Client: The target is a DUF2147 domain-containing protein from Acinetobacter, possibly just one domain of it, with this sequence: MKQGLLFSVALMSISVLSATTAWSIELDGTKWQAMNEKTGKPLNIIQFYKDKNGNYAGKVAQVSEPKNIPVCTTCSGELKGKNLQGMTLIRNLKKSTDNKYTEGSVIDPASSRTYRLNVETSPNGQQLKLRGYIGTPALAGTQIWNRVK

The starting design is a 92-residue minibinder: SIPALFRRAKRRTRRTRKDGYRYRFRFRLRRVDGRLRVTATVTQVNEATGERRRFRIVYEFSLEGELLNVDSDDDAPVQATNLADEQLAALA

Here is the predicted structure of the unmutated complex.
């Protein structure tokens, strides 16, 4: 009769321990594979960094174009034919919680349009959810980027 | 929502004034190849000089209303594109 009560107590203890998972990745220095939502093709690799004001920015760490001809033929406007390597495309992301960054901006090289940007990291730190919007949230789209080494 | 807008009308017109300019926004709504396309024709009039300019903005959405793409004329002023976005959002 006493052994059944001990098993029940042990199961309750295991449940308490399982509630300790926390989201706390440092975004600074991480690299992410950008994706073209319309085509599903991989774009540039973006590296986040913390700027001098303690906000977050993202630069092109690796262009998707061939190394011997690293120019953006799919870009628009002044970016057409440019090498995007090292260019900062994401600016002013403010950390609001452990996994959420808000009030940022991103330039989409394909359209030359600037989107307001919110970013959320996944619990395991392997996915980035980006919500880009123009004007108000009613005109918004979502992208998922996978972490790269 | 953008999908709800497409059920109501194929064309909508909006007008506004800002910073000495008068704007007219004509939105044309079409379903194209499994997507929702909004074309905005923007007329800008400088109220002090009467100078008139015209720009085009093309928005593409999924059938579910997720924004997929925005293209604008290279010479479209940032104020004009920002106002067009606000006017479209107000319709949705």
């Amino acid at each position: 009769m006493k052994q059944g009560l001990l098993f029940s107590v042990a199961l309750m203890s295991i449940s308490v321990l399982s509630a300790t998972t926390a989201w706390s990745i440092e975004l600074d220095g991480t690299k992410w594979q950008a994706m073209n939502e319309k085509t599903g093709k991989p774009l540039n690799i973006i590296q986040f960094y913390k700027d001098k004001n303690g906000n977050y920015a993202g630069k092109v760490a690796q262009v998707s174009e061939p190394k011997n001809i690293p120019v953006c033929t799919t870009c628009s406007g002044e970016l057409k034919g440019k090498n995007l390597q090292g260019m900062t495309l994401i600016r002013n992301l403010k950390k609001s919680t452990d996994n959420k960054y808000t009030e940022g901006s991103v330039i989409d090289p394909a359209s030359s349009r600037t989107y307001r940007l919110n970013v959320e990291t996944s619990p395991n730190g392997q996915q980035l959810k980006l919500r880009g919007y123009i004007g108000t949230p009613a005109l918004a789209g979502t992208q998922i980027w996978n972490r790269v080494k | 929502s953008i999908p709800a807008l497409f059920r109501r009308a194929k064309r909508r017109t909006r007008r506004t004034r800002k910073d000495g300019y008068r704007y007219r926004f004509r939105f044309r709504l079409r379903r194209v190849d499994g997507r929702l396309r909004v074309t905005a024709t923007v007329t800008q009039v400088n109220e002090a000089t009467g100078e008139r300019r015209r720009f085009r903005i093309v928005y593409e959405f999924s059938l579910e209303g997720e924004l997929l793409n925005v293209d604008s004329d290279d010479d479209a002023p940032v104020q004009a594109t920002n106002l067009a976005d606000e006017q479209l959002a107000a319709l949705a």

Where do they meet?

Consultant: The target's site combines a hydrophobic patch around I134, L139 and A140 with the positively charged K38, R113 and R131. The binder faces it with its helices, its strands and the loop holding E66 and L67. All structures and outcomes here are computed predictions, untested by experiment.

Client: What happens with S to Q at position 72 and E to D at position 86 of the binder?

Consultant: Predicted affinity rises. On the binder's fifth strand, S72 only grazes the target's R113, whereas the longer Q72 lies against it and hydrogen bonds to both R113 and the backbone of S111. In the second helix, E86 has no steady contact and D86 just brushes the target's G135 and T136. The glutamine seems the likelier contributor, but the changes come together, so neither can take the credit. Both carry forward into the parent, the best design so far.

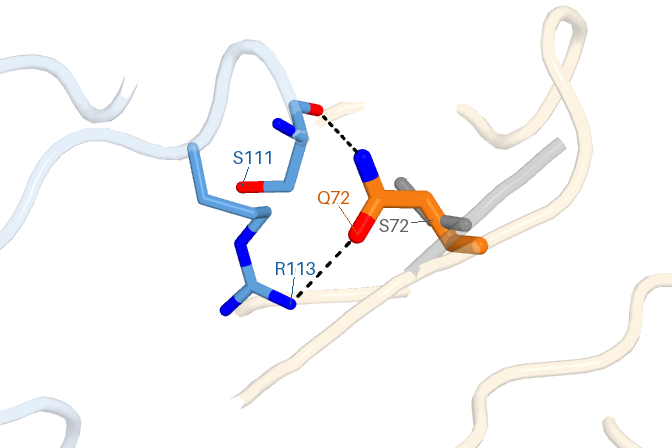
S to Q at position 72, with the old side chain gray, the new one orange and the target's S111 and R113 blue. Dashes in these pictures mark polar contacts in a single prediction; the description keeps to bonds found in a majority of the models.

Client: And N to S at position 69?

Consultant: Predicted affinity holds about level, so the parent stays. On the fifth strand, N69 skims the target's D108 and Y115, and S69 skims K38 and Y115. Trading one marginal polar contact for another apparently matters little.

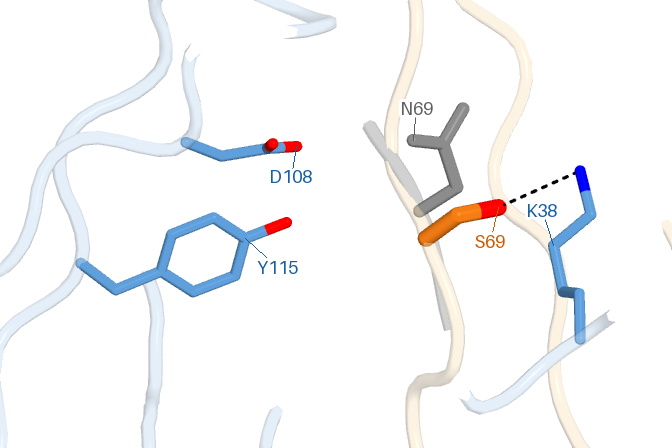
N to S at position 69, shown with the target's K38, D108 and Y115.

Client: What about D to K at position 86?

Consultant: Predicted affinity hardly moves, and the parent keeps D86. The lysine gives up the faint contact with the target's G135 and T136. Since even reversing the charge is tolerated, this position probably contributes little.

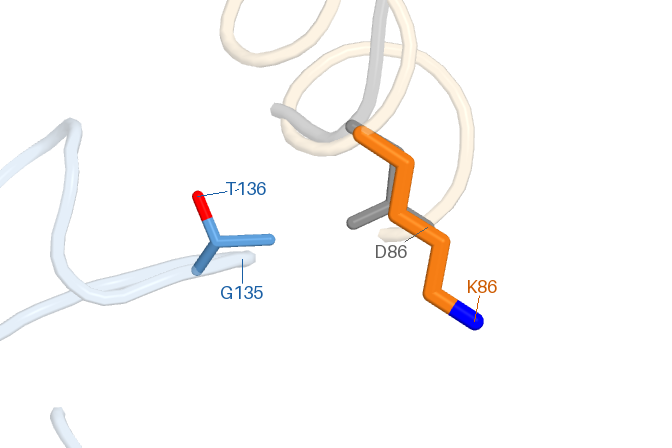
D to K at position 86, shown with the target's G135 and T136.

Client: Next door, D to E at position 85?

Consultant: Predicted affinity falls sharply. The parent's D85 forms a salt bridge with the target's R113 and rests against I134, but with E85 the binder cannot be placed reliably. Glutamate keeps the charge and adds a methylene, which suggests that the acid's reach matters here.

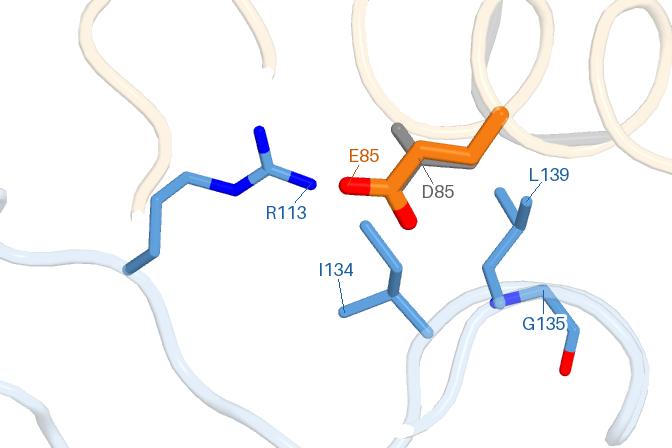
D to E at position 85, overlaid on the parent's pose with the target's R113, I134, G135 and L139.

Client: How about E to D at position 60 with D to Q at position 71?

Consultant: The pair leaves predicted affinity much the same and is not kept. On the fourth strand, either acid at 60 only grazes the target's K38 in these models. On the fifth, Q71 settles against the target's S111, which D71 merely brushes, but the closer contact brings no evident net gain.

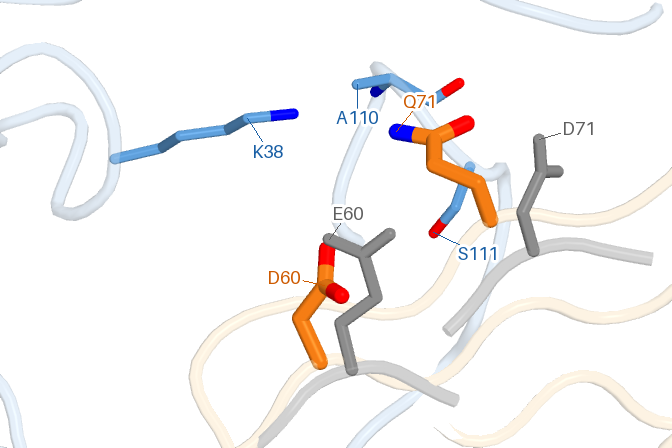
E to D at position 60 and D to Q at position 71, shown with the target's K38, A110 and S111.

Client: And Y to I at position 59?

Consultant: There is a steep fall in predicted affinity. The parent's Y59, on the fourth strand, leans on the target's I134, while the I59 design has no dependable pose. Isoleucine is hydrophobic too, but may lack the ring's reach and broad face.

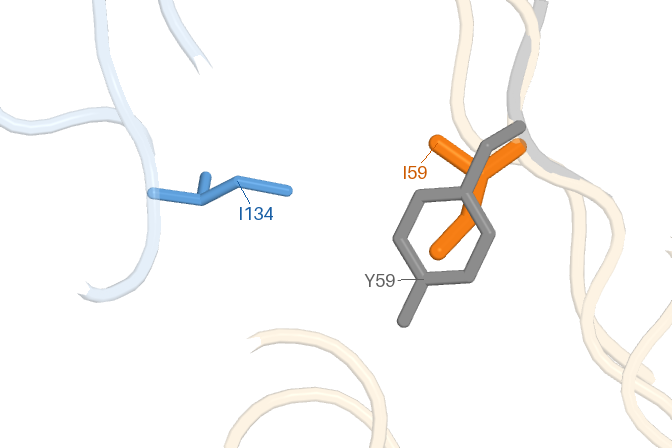
Y to I at position 59, overlaid on the parent's pose with the target's I134.

Client: What does R to M at position 35 do?

Consultant: Predicted affinity is essentially unchanged, so R35 stays. On the binder's third strand, it puts a positive charge near the target's K38. Methionine removes that charge and makes no lasting contact, so any repulsion seems to cost little.

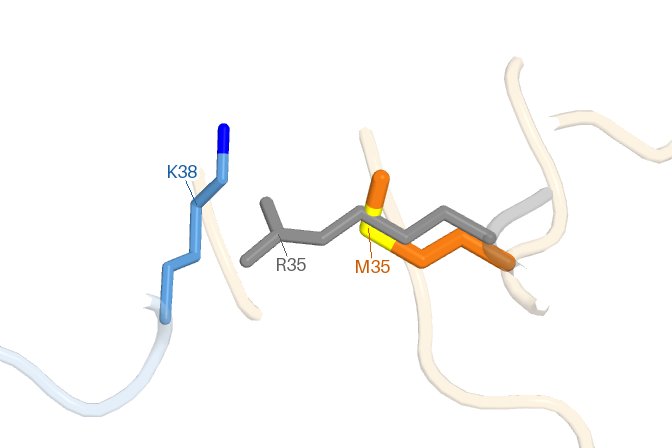
R to M at position 35, shown with the target's K38.

Client: What about L to E at position 67 with N to Q at position 69?

Consultant: Predicted affinity falls a long way, and the binder's placement becomes uncertain. The parent's loop residue L67 nestles against the target's I134, L139 and A140, with a backbone-to-backbone hydrogen bond to A140, while N69 is peripheral. A charge on that hydrophobic patch is a plausible cause, though Q69 may share the blame.

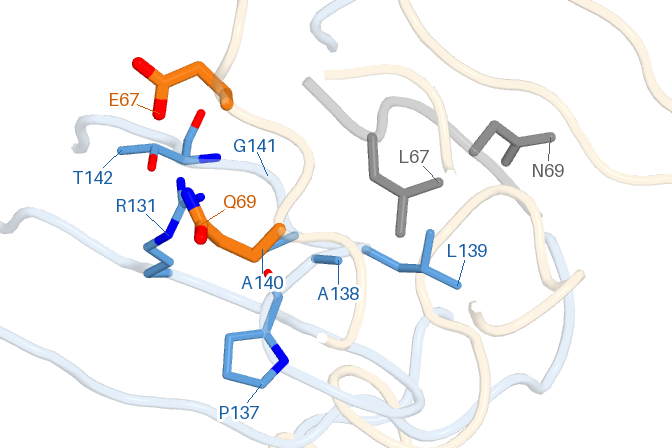
L to E at position 67 and N to Q at position 69, overlaid on the parent's pose with the target's R131 and P137 through T142.

Client: And D to L at position 71?

Consultant: Predicted affinity falls heavily, with no trustworthy pose. D71 has only a glancing contact with the target's S111, so the contacts don't explain it. Glutamine is tolerated here in the earlier pair, so the position may need polarity more than charge.

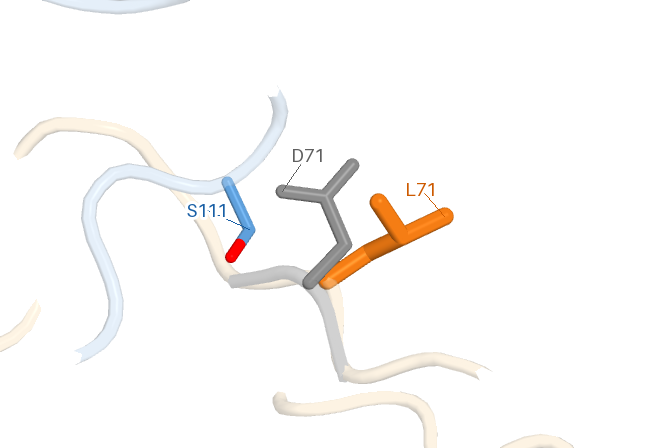
D to L at position 71, overlaid on the parent's pose with the target's S111.

Client: How does V to P at position 70 fare?

Consultant: It brings a large fall in predicted affinity. V70 lightly touches the target's S111, R113, Y115 and I134. With P70, the binder takes a different pose and this residue has no steady contact. Proline lacks a backbone NH and suits strands poorly, so it may distort the fifth strand.

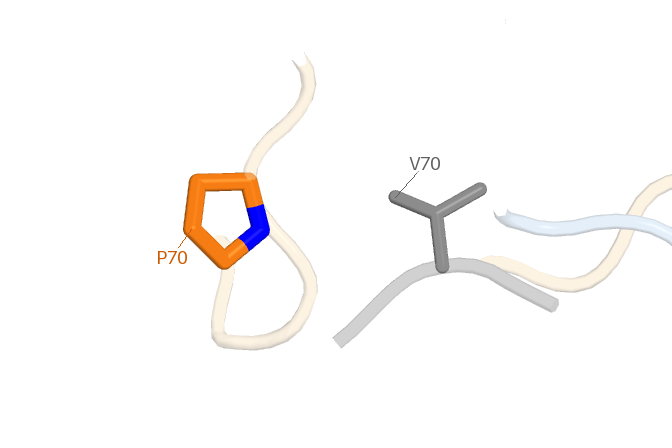
V to P at position 70, with the parent laid onto the new pose and no target residue near enough to draw.

Client: What about E to Q at position 66 with L to F at position 67?

Consultant: Predicted affinity falls far below the parent's, and no convincing pose emerges. The parent's E66 makes a salt bridge with the target's R131 and a hydrogen bond to the backbone of T142. Neutral glutamine cannot form that bridge, and phenylalanine may crowd the patch where L67 sits. Either change could be responsible.

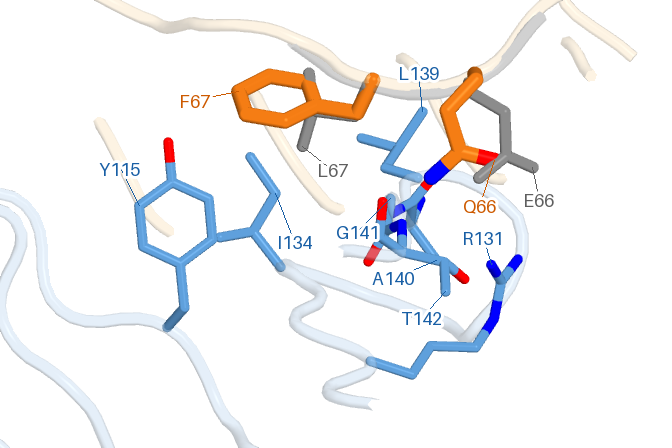
E to Q at position 66 and L to F at position 67, overlaid on the parent's pose with the target's Y115, R131, I134 and L139 through T142.

Client: And R to E at position 35?

Consultant: No real change in predicted affinity follows, and the parent stands. E35 turns the like-charge pairing with the target's K38 into a salt bridge. With positive, neutral and negative side chains faring alike, charge here appears unimportant.

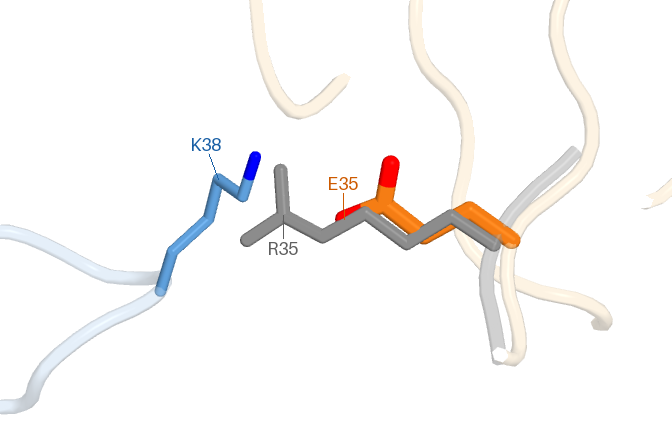
R to E at position 35, shown with the target's K38.

Client: What about R to W at position 35 with Q to Y at position 72?

Consultant: Predicted affinity falls. W35 leaves the target's K38 without finding a steady partner. Y72 still lies against the target's R113 but loses glutamine's hydrogen bonds to R113 and S111. Elsewhere, the binder's D85 loses its salt bridge with R113, while its E66 gains a hydrogen bond to T142. The weakened network around R113 is a likely cause, although neither change is tested alone.

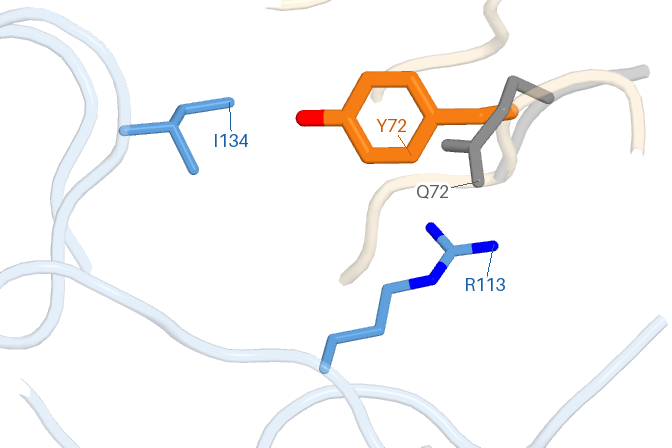
Q to Y at position 72, with the parent laid onto the new pose and the target's R113 and I134 drawn.

Client: And G to L at position 65 with L to M at position 67?

Consultant: The fall in predicted affinity is severe, and the pose is unresolved. The parent's G65 just touches the target's A140, beside L67's hydrophobic contacts. Leucine may crowd that spot or restrict the loop's shape, and flexible methionine may fit the patch less well. Their effects can't be separated.

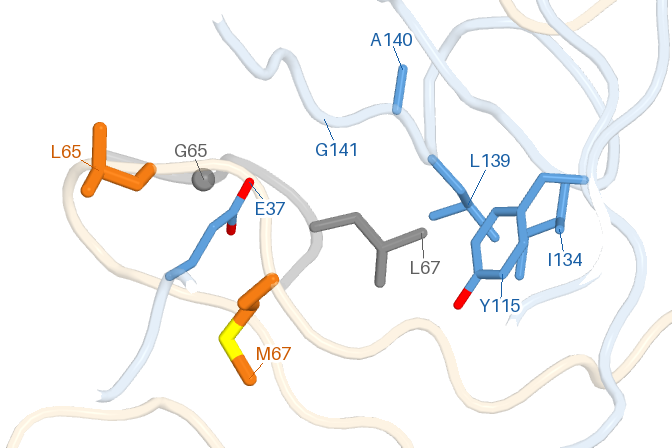
G to L at position 65 and L to M at position 67, overlaid on the parent's pose with the target's E37, Y115, I134, L139, A140 and G141.

Client: What does L to V at position 67 do?

Consultant: Predicted affinity rises, and this design becomes the parent. V67 gives up leucine's contact with the target's I134 but still rests on L139 and A140, keeping the backbone hydrogen bond to A140. The contacts alone don't explain the gain. Perhaps the compact, branched side chain better suits the backbone shape that this bond requires.

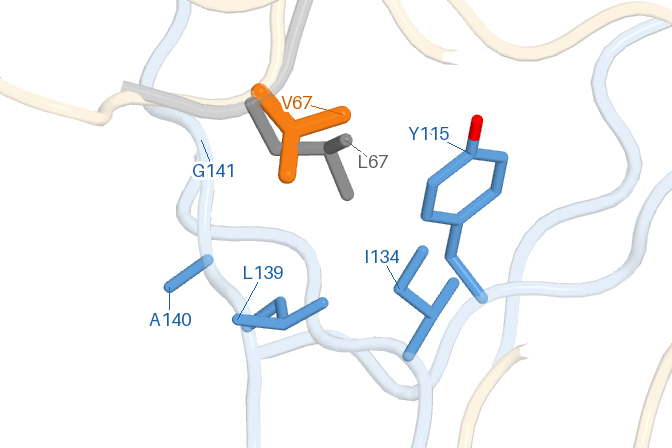
L to V at position 67, shown with the target's Y115, I134, L139, A140 and G141.

Client: And A to L at position 89?

Consultant: Predicted affinity falls drastically, so A89 stays. In the second helix, its methyl group fits against the target's P137 and L139, whereas the L89 design has no credible pose. There is probably too little room for leucine.

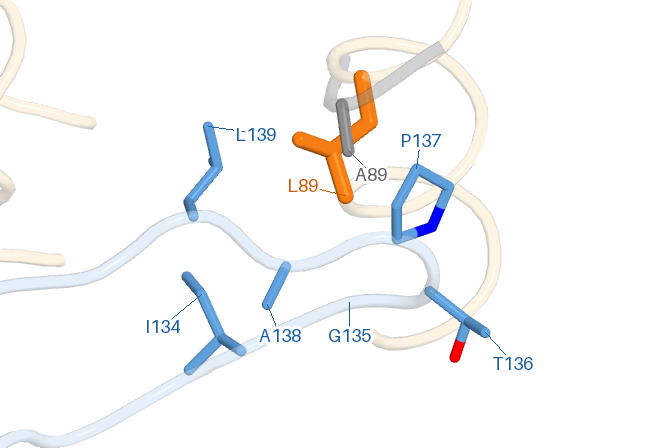
A to L at position 89, overlaid on the parent's pose with the target's I134 through L139.

Client: Which design is best overall?

Consultant: The one combining S to Q at position 72, E to D at position 86 and L to V at position 67. Its predicted affinity is far above the starting design's, and its interface is modelled with confidence. Its sequence is: SIPALFRRAKRRTRRTRKDGYRYRFRFRLRRVDGRLRVTATVTQVNEATGERRRFRIVYEFSLEGEVLNVDQDDDAPVQATNLADDQLAALA

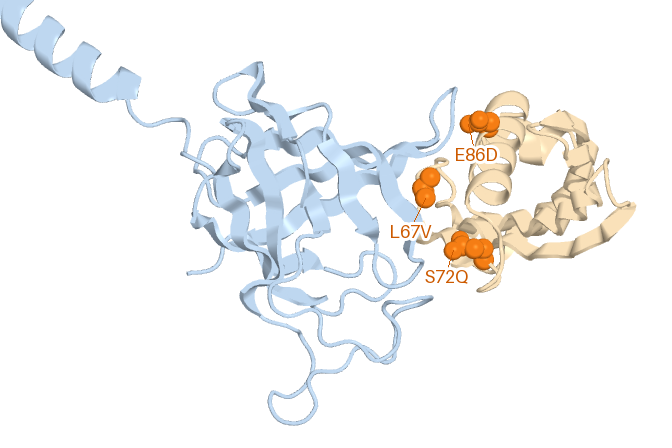
The final complex, with the target pale blue, the binder pale orange and the side chains that differ from the start as orange spheres.

Client: So what does this target want from a binder?

Consultant: The predictions favor closely fitted hydrophobic contacts bordered by well-placed polar ones. On the binder, that means an aromatic Y59 against the target's I134, a compact V67 backbone-bonded to A140, and a small A89 against P137 and L139. The binder's I2, F61 and L88 also cover L139, though their importance is untested.

For the target's R113, the predictions favor the binder's short acid D85 and hydrogen-bonding Q72. The binder's E66 pairs with the target's R131, but is never changed alone. Binder positions 35 and 86 tolerate charge reversal, and 69 accepts serine.

The changes to avoid are a longer acid at 85, isoleucine at 59, proline at 70, and leucine at 71 or 89. With less certainty, because the evidence comes from paired changes, the predictions also disfavor bulk at 65, losing the charge at 66, a charged or large side chain at 67, and tyrosine at 72.